The starting design is a 65-residue minibinder that lays two helices and an N-terminal loop against its target, a thioredoxin domain-containing protein.

Target sequence: MSLIQVGAVAPNFSVKDNNDKPLSLSDFKGKKVLLSWHPIAWTPVCTDQMRALENNWDKFESMNTVALGFSVDPTPCKKVWAVALGLKNLRIPSDFWPHGKVARDYGIFMEEEGMSQRVNIIIDEKGIVQWVKVYPLSELPDINEVIQVLSTM

Starting design: NKYEGDKEDFKIQKKIYNLYKYYYYRYELFKKQGNDELAEKAKEKYEEILVAMIMHGPKILKRMQ

Modelled complex:
Amino acid sequence: MSLIQVGAVAPNFSVKDNNDKPLSLSDFKGKKVLLSWHPIAWTPVCTDQMRALENNWDKFESMNTVALGFSVDPTPCKKVWAVALGLKNLRIPSDFWPHGKVARDYGIFMEEEGMSQRVNIIIDEKGIVQWVKVYPLSELPDINEVIQVLSTM
Amino acid sequence: NKYEGDKEDFKIQKKIYNLYKYYYYRYELFKKQGNDELAEKAKEKYEEILVAMIMHGPKILKRMQ
Repeated sequence: MSLIQVGAVAPNFSVKDNNDKPLSLSDFKGKKVLLSWHPIAWTPVCTDQMRALENNWDKFESMNTVALGFSVDPTPCKKVWAVALGLKNLRIPSDFWPHGKVARDYGIFMEEEGMSQRVNIIIDEKGIVQWVKVYPLSELPDINEVIQVLSTM
Repeated sequence: NKYEGDKEDFKIQKKIYNLYKYYYYRYELFKKQGNDELAEKAKEKYEEILVAMIMHGPKILKRMQ
């Protein structure tokens, strides 16, 4: 699948978060949604990527934005990781089963690696993709870049 | 540099993850075939691997401190 383009209708998803609670994109109509993807849980860059989302939760909320931390890791892994990171607000849903289905729908699944690229995707209040950035796997995304984009929307 | 070793951490987590995925696929296959006995054995395996995944991860967090 090719990378999702700005202007596309964001594919819906129905997954479970780190607390086994159901989560669908359609739940967030009327809000901006930041989908923040990482390849695999527990690794240092992925860890700080999730911490950046949590640490800026109030800022996202002030901009009518919900951030979600996605990866293909199974829900029990995401549950323990969320506790270890001290996440209070951020939900980190699992794209494990069907394996990588959401990542494939967004064109960010790496077939050889079996996991997603590192990507930030901003979806507007009407469910339309407005911003997409793919990052090298070794790079921590600059959260202020994301905040700046949101502030112009 | 707290990201020193990120590449090696990625390799290790990926190996554990791939083993978990292998047995989870076997579980789904045997469930689809109606073979509950083999499905349960596959489930026992991926649950064991989950323990390894969860036990290894916190060691990474300690190194970042």

The binder's first helix runs from the target's P44 and V45, past I40 and M115, to an aromatic patch formed by F96, W97 and H99. Its second helix covers the target's W42 and the stretch from P74 to L85, while its N-terminal loop reaches the target's D48. All structures and outcomes described here are computed, and none comes from an experiment.

The first variant combines K2V and L61W. In the binder's loop, K2 forms a salt bridge with target D48, and in the second helix L61 lies against the target's W42, T47, A84 and L85. The pair is expected to reduce affinity sharply. V2 has no lasting contact, the neighboring Y3 loses its hydrogen bond to target D48, and W61 retains only target T47. Either the missing charge or a tryptophan too bulky for the leucine's site could be responsible. The starting design remains the current lead.

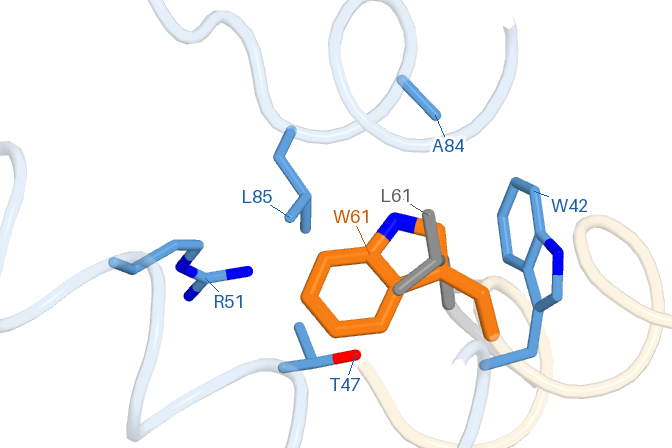
L61W beside target W42, T47, A84 and L85, with the old side chain in gray, the new one in orange and target residues in blue. Throughout, dashed lines are the polar contacts of just the one model drawn; the text goes by what most predictions agree on, which may be fewer bonds.

K21R alters a first-helix lysine that rests on the target's F96 and H99. Predicted affinity is essentially unchanged, and the lysine stays. Arginine keeps both neighbors and adds a hydrogen bond to H99. The two long, positively charged side chains appear to do the same job, with no evident return on the extra bond.

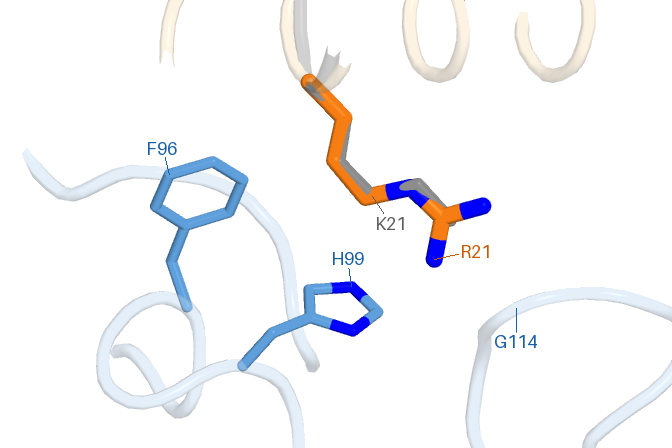
K21R with target F96 and H99.

One helical turn along, Y24H replaces a tyrosine set against the target's F96 and W97. A large reduction in affinity is expected, so the tyrosine is kept. Histidine still touches both residues, but its smaller, more polar ring probably covers these hydrophobic surfaces less well.

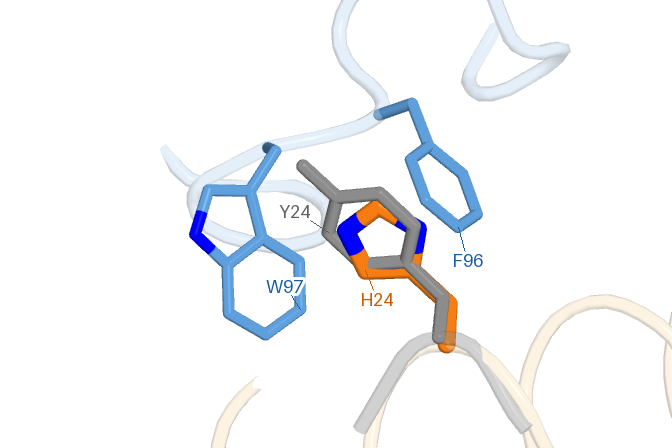
Y24H with target F96 and W97.

Y17Q and L29I are introduced together in the first helix. Y17 contacts the target's I40, V72, P74 and F96 and hydrogen-bonds to H99, whereas L29 has no regular partner on the target. The combination is expected to leave affinity about where it was and is not adopted. Q17 keeps target I40 and forms a hydrogen bond with D73, while I29 stays out of the interface. The new polar contact may offset the loss of the ring.

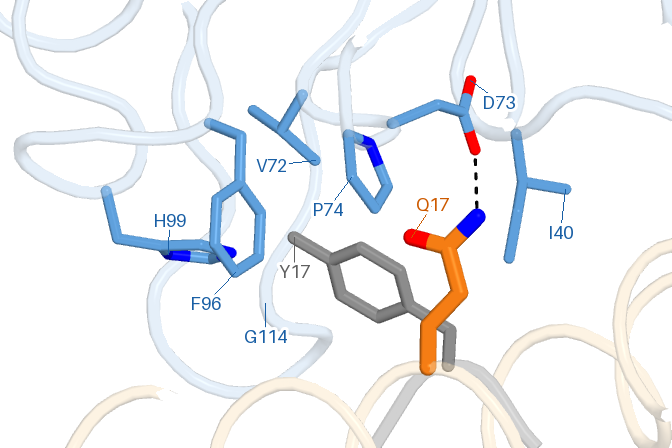
Y17Q with target I40, V72, D73, P74, F96 and H99.

Y17R places a positive charge at the same position, in place of the ring that spans target I40, V72, P74, F96 and H99. No appreciable change in affinity is expected, and the current lead stands. Arginine gives up the tyrosine's contacts for a salt bridge with target D73 and a hydrogen bond to the backbone of A41. This part of the target seems to accept either polar or nonpolar partners.

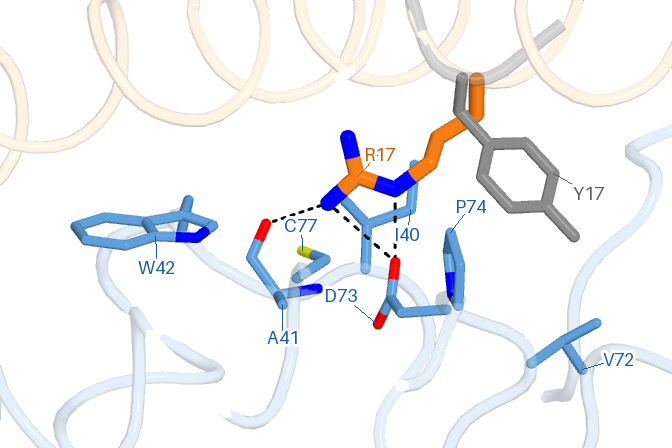
Y17R with target I40, A41, V72, D73 and P74.

The next variant carries D6E and K11E, both in the first helix. D6 sits against the target's P44 and V45 and hydrogen-bonds to the V45 backbone, and K11 makes no persistent contact. Together they are expected to have little effect on affinity, and neither is retained. E6 reproduces the aspartate's interactions and E11 stays clear of the target, which probably explains why the longer acid and the charge reversal are tolerated.

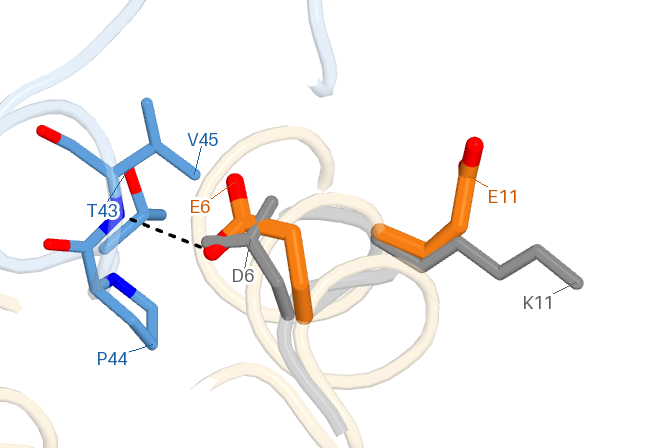
D6E and K11E, with target T43, P44 and V45.

Y24I puts a branched aliphatic side chain where the tyrosine meets target F96 and W97. This substitution is expected to reduce affinity greatly and is dropped. The variant cannot be placed reliably on the target, so its contacts are unknown. Taken with the histidine result, this suggests that the site needs a ring that is both broad and hydrophobic.

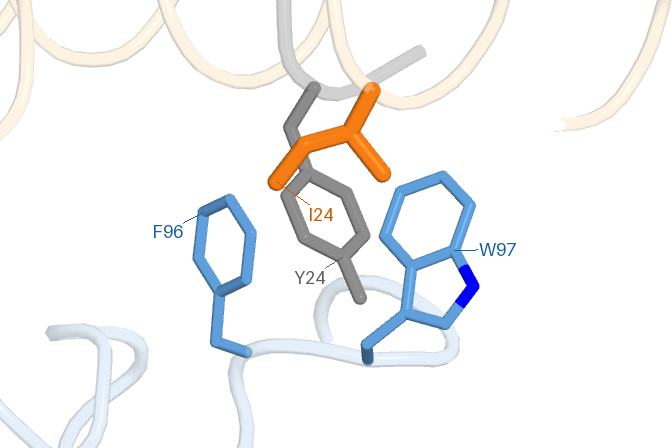
Y24I with target F96 and W97.

K21E reverses the charge of the lysine lying over target F96 and H99. Affinity is expected to fall, and the current lead is unchanged. Glutamate keeps both contacts and hydrogen-bonds to H99, although binder Y25 loses touch with that histidine. The contacts do not clearly account for the decline. Since arginine is tolerated, a positive charge or a longer aliphatic stem may be what matters.

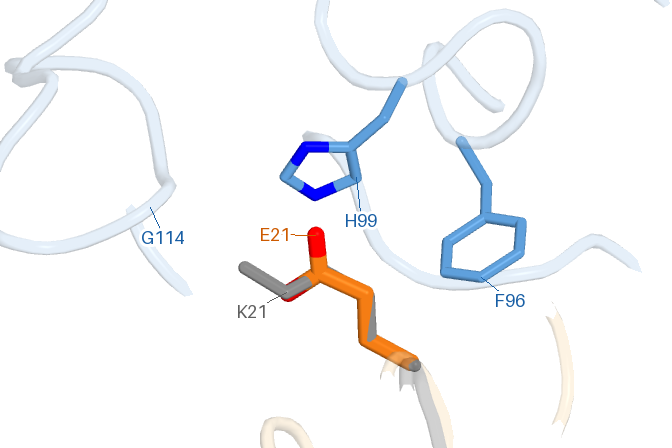
K21E with target F96 and H99.

Q13R and N18H are made together in the first helix, where Q13 touches the target's I40 and T43 and N18 has no consistent contact. The pair is expected to enhance affinity, and this variant becomes the current lead. R13 keeps the glutamine's neighbors, reaches target W42 and hydrogen-bonds to the backbone of A41. H18 meets target G114 and hydrogen-bonds to the backbone of E113. These additions plausibly outweigh a few contacts lost elsewhere, but the gain cannot be assigned to either substitution alone.

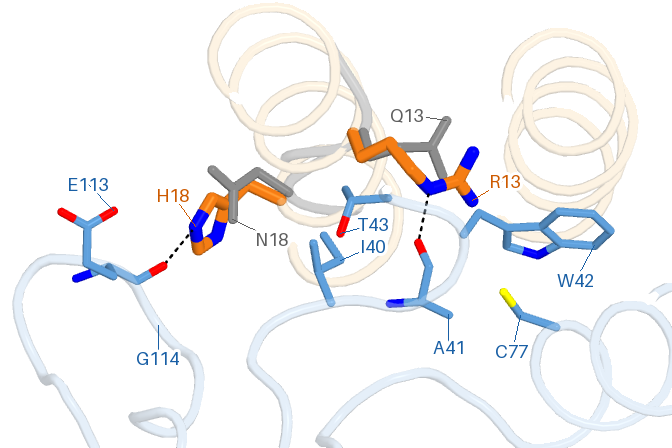
Q13R and N18H with target I40, A41, W42, T43, E113 and G114.

In the second helix, P58L replaces a proline that adjoins the target's W42. It is expected to enhance affinity and is carried into the current lead. Leucine contacts the same tryptophan, while binder L50 regains target C77 and binder Y17 gains a hydrogen bond to the backbone of target V72. Leucine may cover the indole ring more fully, and removing proline may also let the helix settle into a better fit.

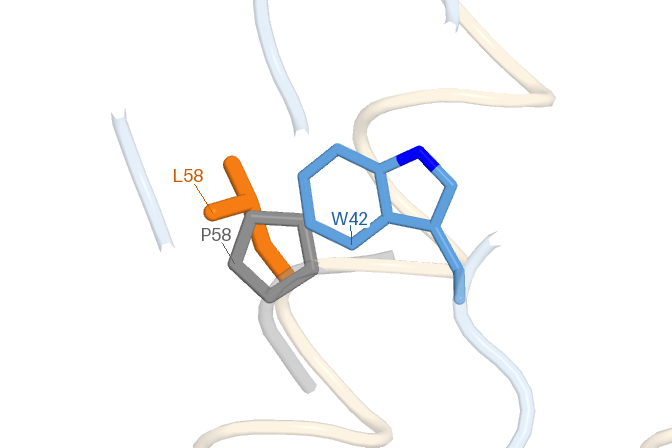
P58L with target W42.

G57V adds a side chain to the adjacent glycine, which only grazes target W42. The expected result is a steep reduction in affinity, and the glycine stays. Valine does contact W42, but binder R13, L50 and I60 lose their contacts with target T43, C77 and P44, respectively. The helix probably passes too close to the tryptophan to accommodate a branched side chain without shifting.

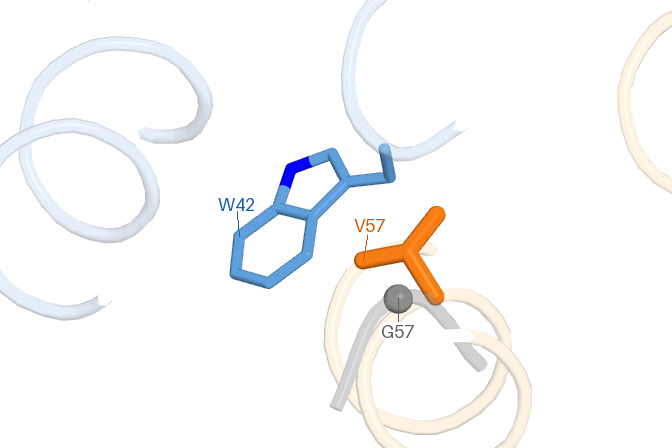
G57V with target W42.

Y17F removes the hydroxyl from a tyrosine that, in the current lead, contacts target I40, V72, P74 and F96 and hydrogen-bonds to H99 and the V72 backbone. Expected affinity is much the same, so the substitution is not kept. Phenylalanine touches the same residues without the hydrogen bonds, which suggests that those bonds contribute little overall.

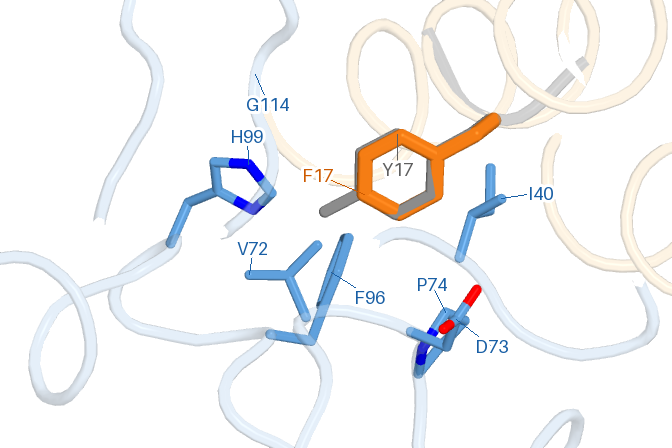
Y17F with target I40, V72, P74, F96 and H99.

R13V shortens the arginine that lies along target I40, W42 and T43 and hydrogen-bonds to the A41 backbone. The substitution is expected to be neutral for affinity, and arginine remains in the current lead. Valine preserves the nonpolar contacts and loses the hydrogen bond. Covering this surface therefore seems sufficient, with no need for a positive charge.

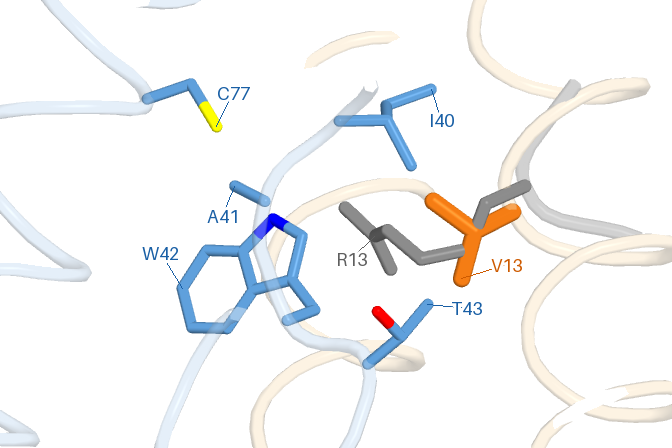
R13V with target I40, A41, W42 and T43.

G57L installs leucine at the glycine that skims target W42. This is expected to reduce affinity severely and is not carried forward. Leucine reaches target W42 and C77, but binder L50 loses C77, and in the first helix K14 and Y25 lose target M115 and H99. As with valine, the likely cause is added bulk that wedges the binder out of position.

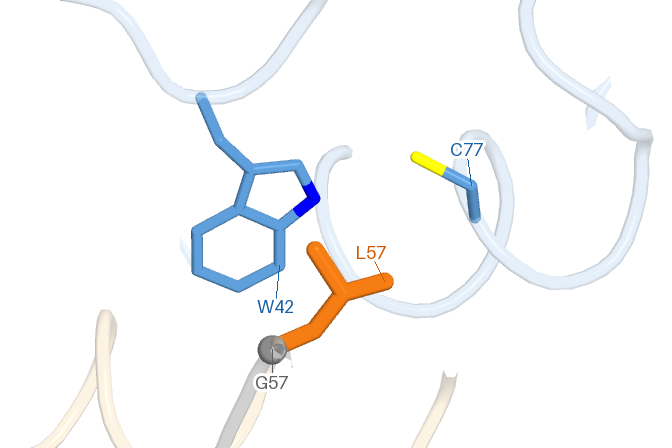
G57L with target W42 and C77, with the old binder superimposed on the new pose.

Y17L exchanges the tyrosine, with its contacts to target I40, V72, P74, F96 and H99, for a smaller aliphatic residue. An enhancement of affinity is expected, making this variant the current lead. Leucine touches only target I40 and F96, and binder K14 recovers its side-by-side contact with target E113. The contacts alone do not explain the gain. Because glutamine, arginine and phenylalanine all give neutral results, leucine may offer a particular combination of compactness, hydrophobicity and helix preference.

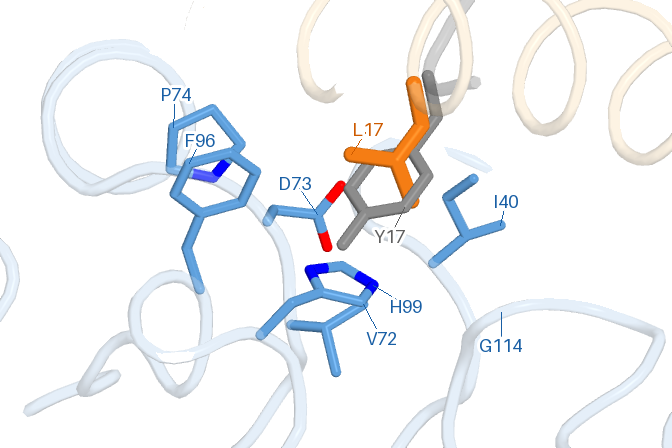
Y17L with target I40, V72, P74, F96 and H99.

Y24F removes the hydroxyl from the tyrosine facing target F96 and W97. Affinity is expected to hold steady, and the current lead keeps its tyrosine. Phenylalanine maintains both contacts. Set against histidine and isoleucine, it points to the six-membered aromatic ring as the important feature.

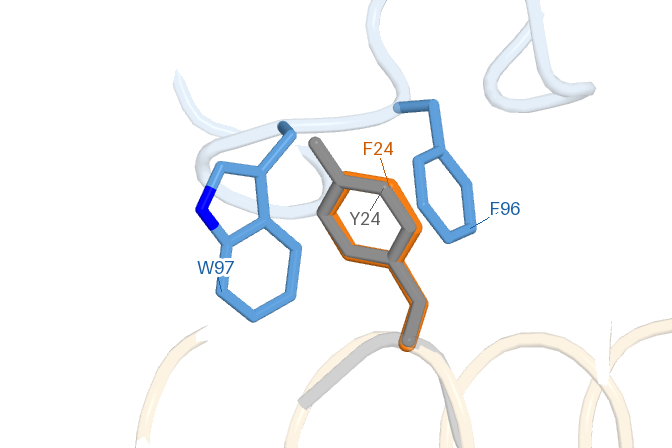
Y24F with target F96 and W97.

K21R is now made in the current lead, where the lysine still rests on target F96 and H99. Here it is expected neither to enhance nor to reduce affinity, and it is not adopted. Arginine keeps both contacts, but this time lacks the hydrogen bond to H99 and approaches the like-charged target R104. Any repulsion appears too weak to matter.

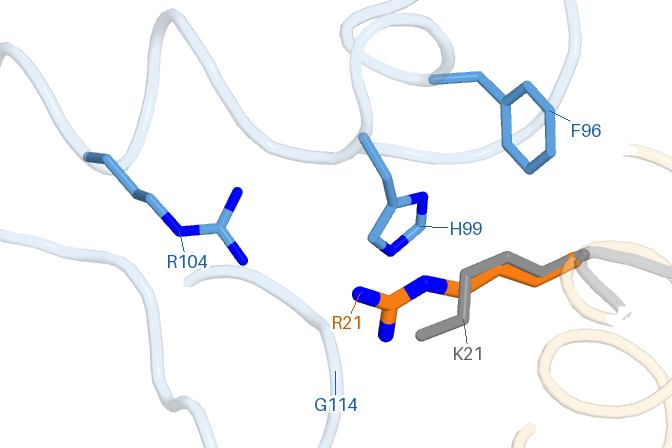
K21R with target F96, H99 and R104.

Y20E substitutes an acid for the first-helix tyrosine that contacts target P74 and F96. A major reduction in affinity is expected, and the substitution is discarded. No dependable binding arrangement is predicted for this variant. Glutamate presumably fails to cover the proline and phenylalanine, and it may also bring negative charge close to target D73.

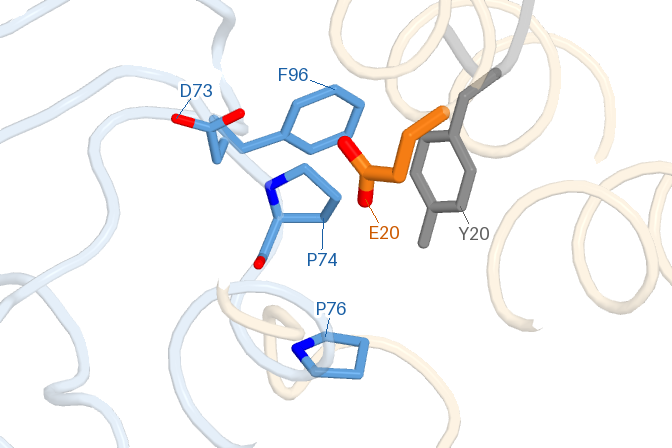
Y20E with target D73, P74 and F96, with the variant superimposed on the earlier design's pose.

The best design overall carries Q13R, Y17L, N18H and P58L. Its interface is predicted with confidence, and its affinity is expected to be greatly enhanced over that of the starting design.

Final design: NKYEGDKEDFKIRKKILHLYKYYYYRYELFKKQGNDELAEKAKEKYEEILVAMIMHGLKILKRMQ

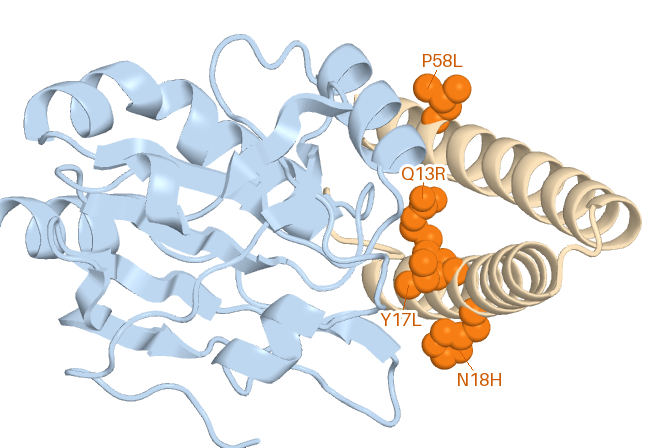
The final complex, with the target in pale blue, the binder in pale orange and side chains that differ from the start as orange spheres.

For this target, the predictions favor aromatic cover of the P74, F96 and W97 surface by the binder's first helix. Binder position 24 needs tyrosine or phenylalanine rather than histidine or isoleucine, and position 20 should keep its tyrosine rather than take an acid. Position 21 suits lysine or arginine better than glutamate. Position 17 accepts varied chemistry but does best with leucine against target I40 and F96. Arginine or valine serves at position 13, alongside a histidine at 18 that reaches the backbone of target E113.

Around the target's W42, the predictions favor leucine at binder position 58 and glycine at 57, where bulk should be avoided even though it adds contacts. Binder K2, paired with target D48, and L61 are best retained, although they are only tested together. Throughout, well-fitted nonpolar side chains appear to matter more than additional side-chain hydrogen bonds.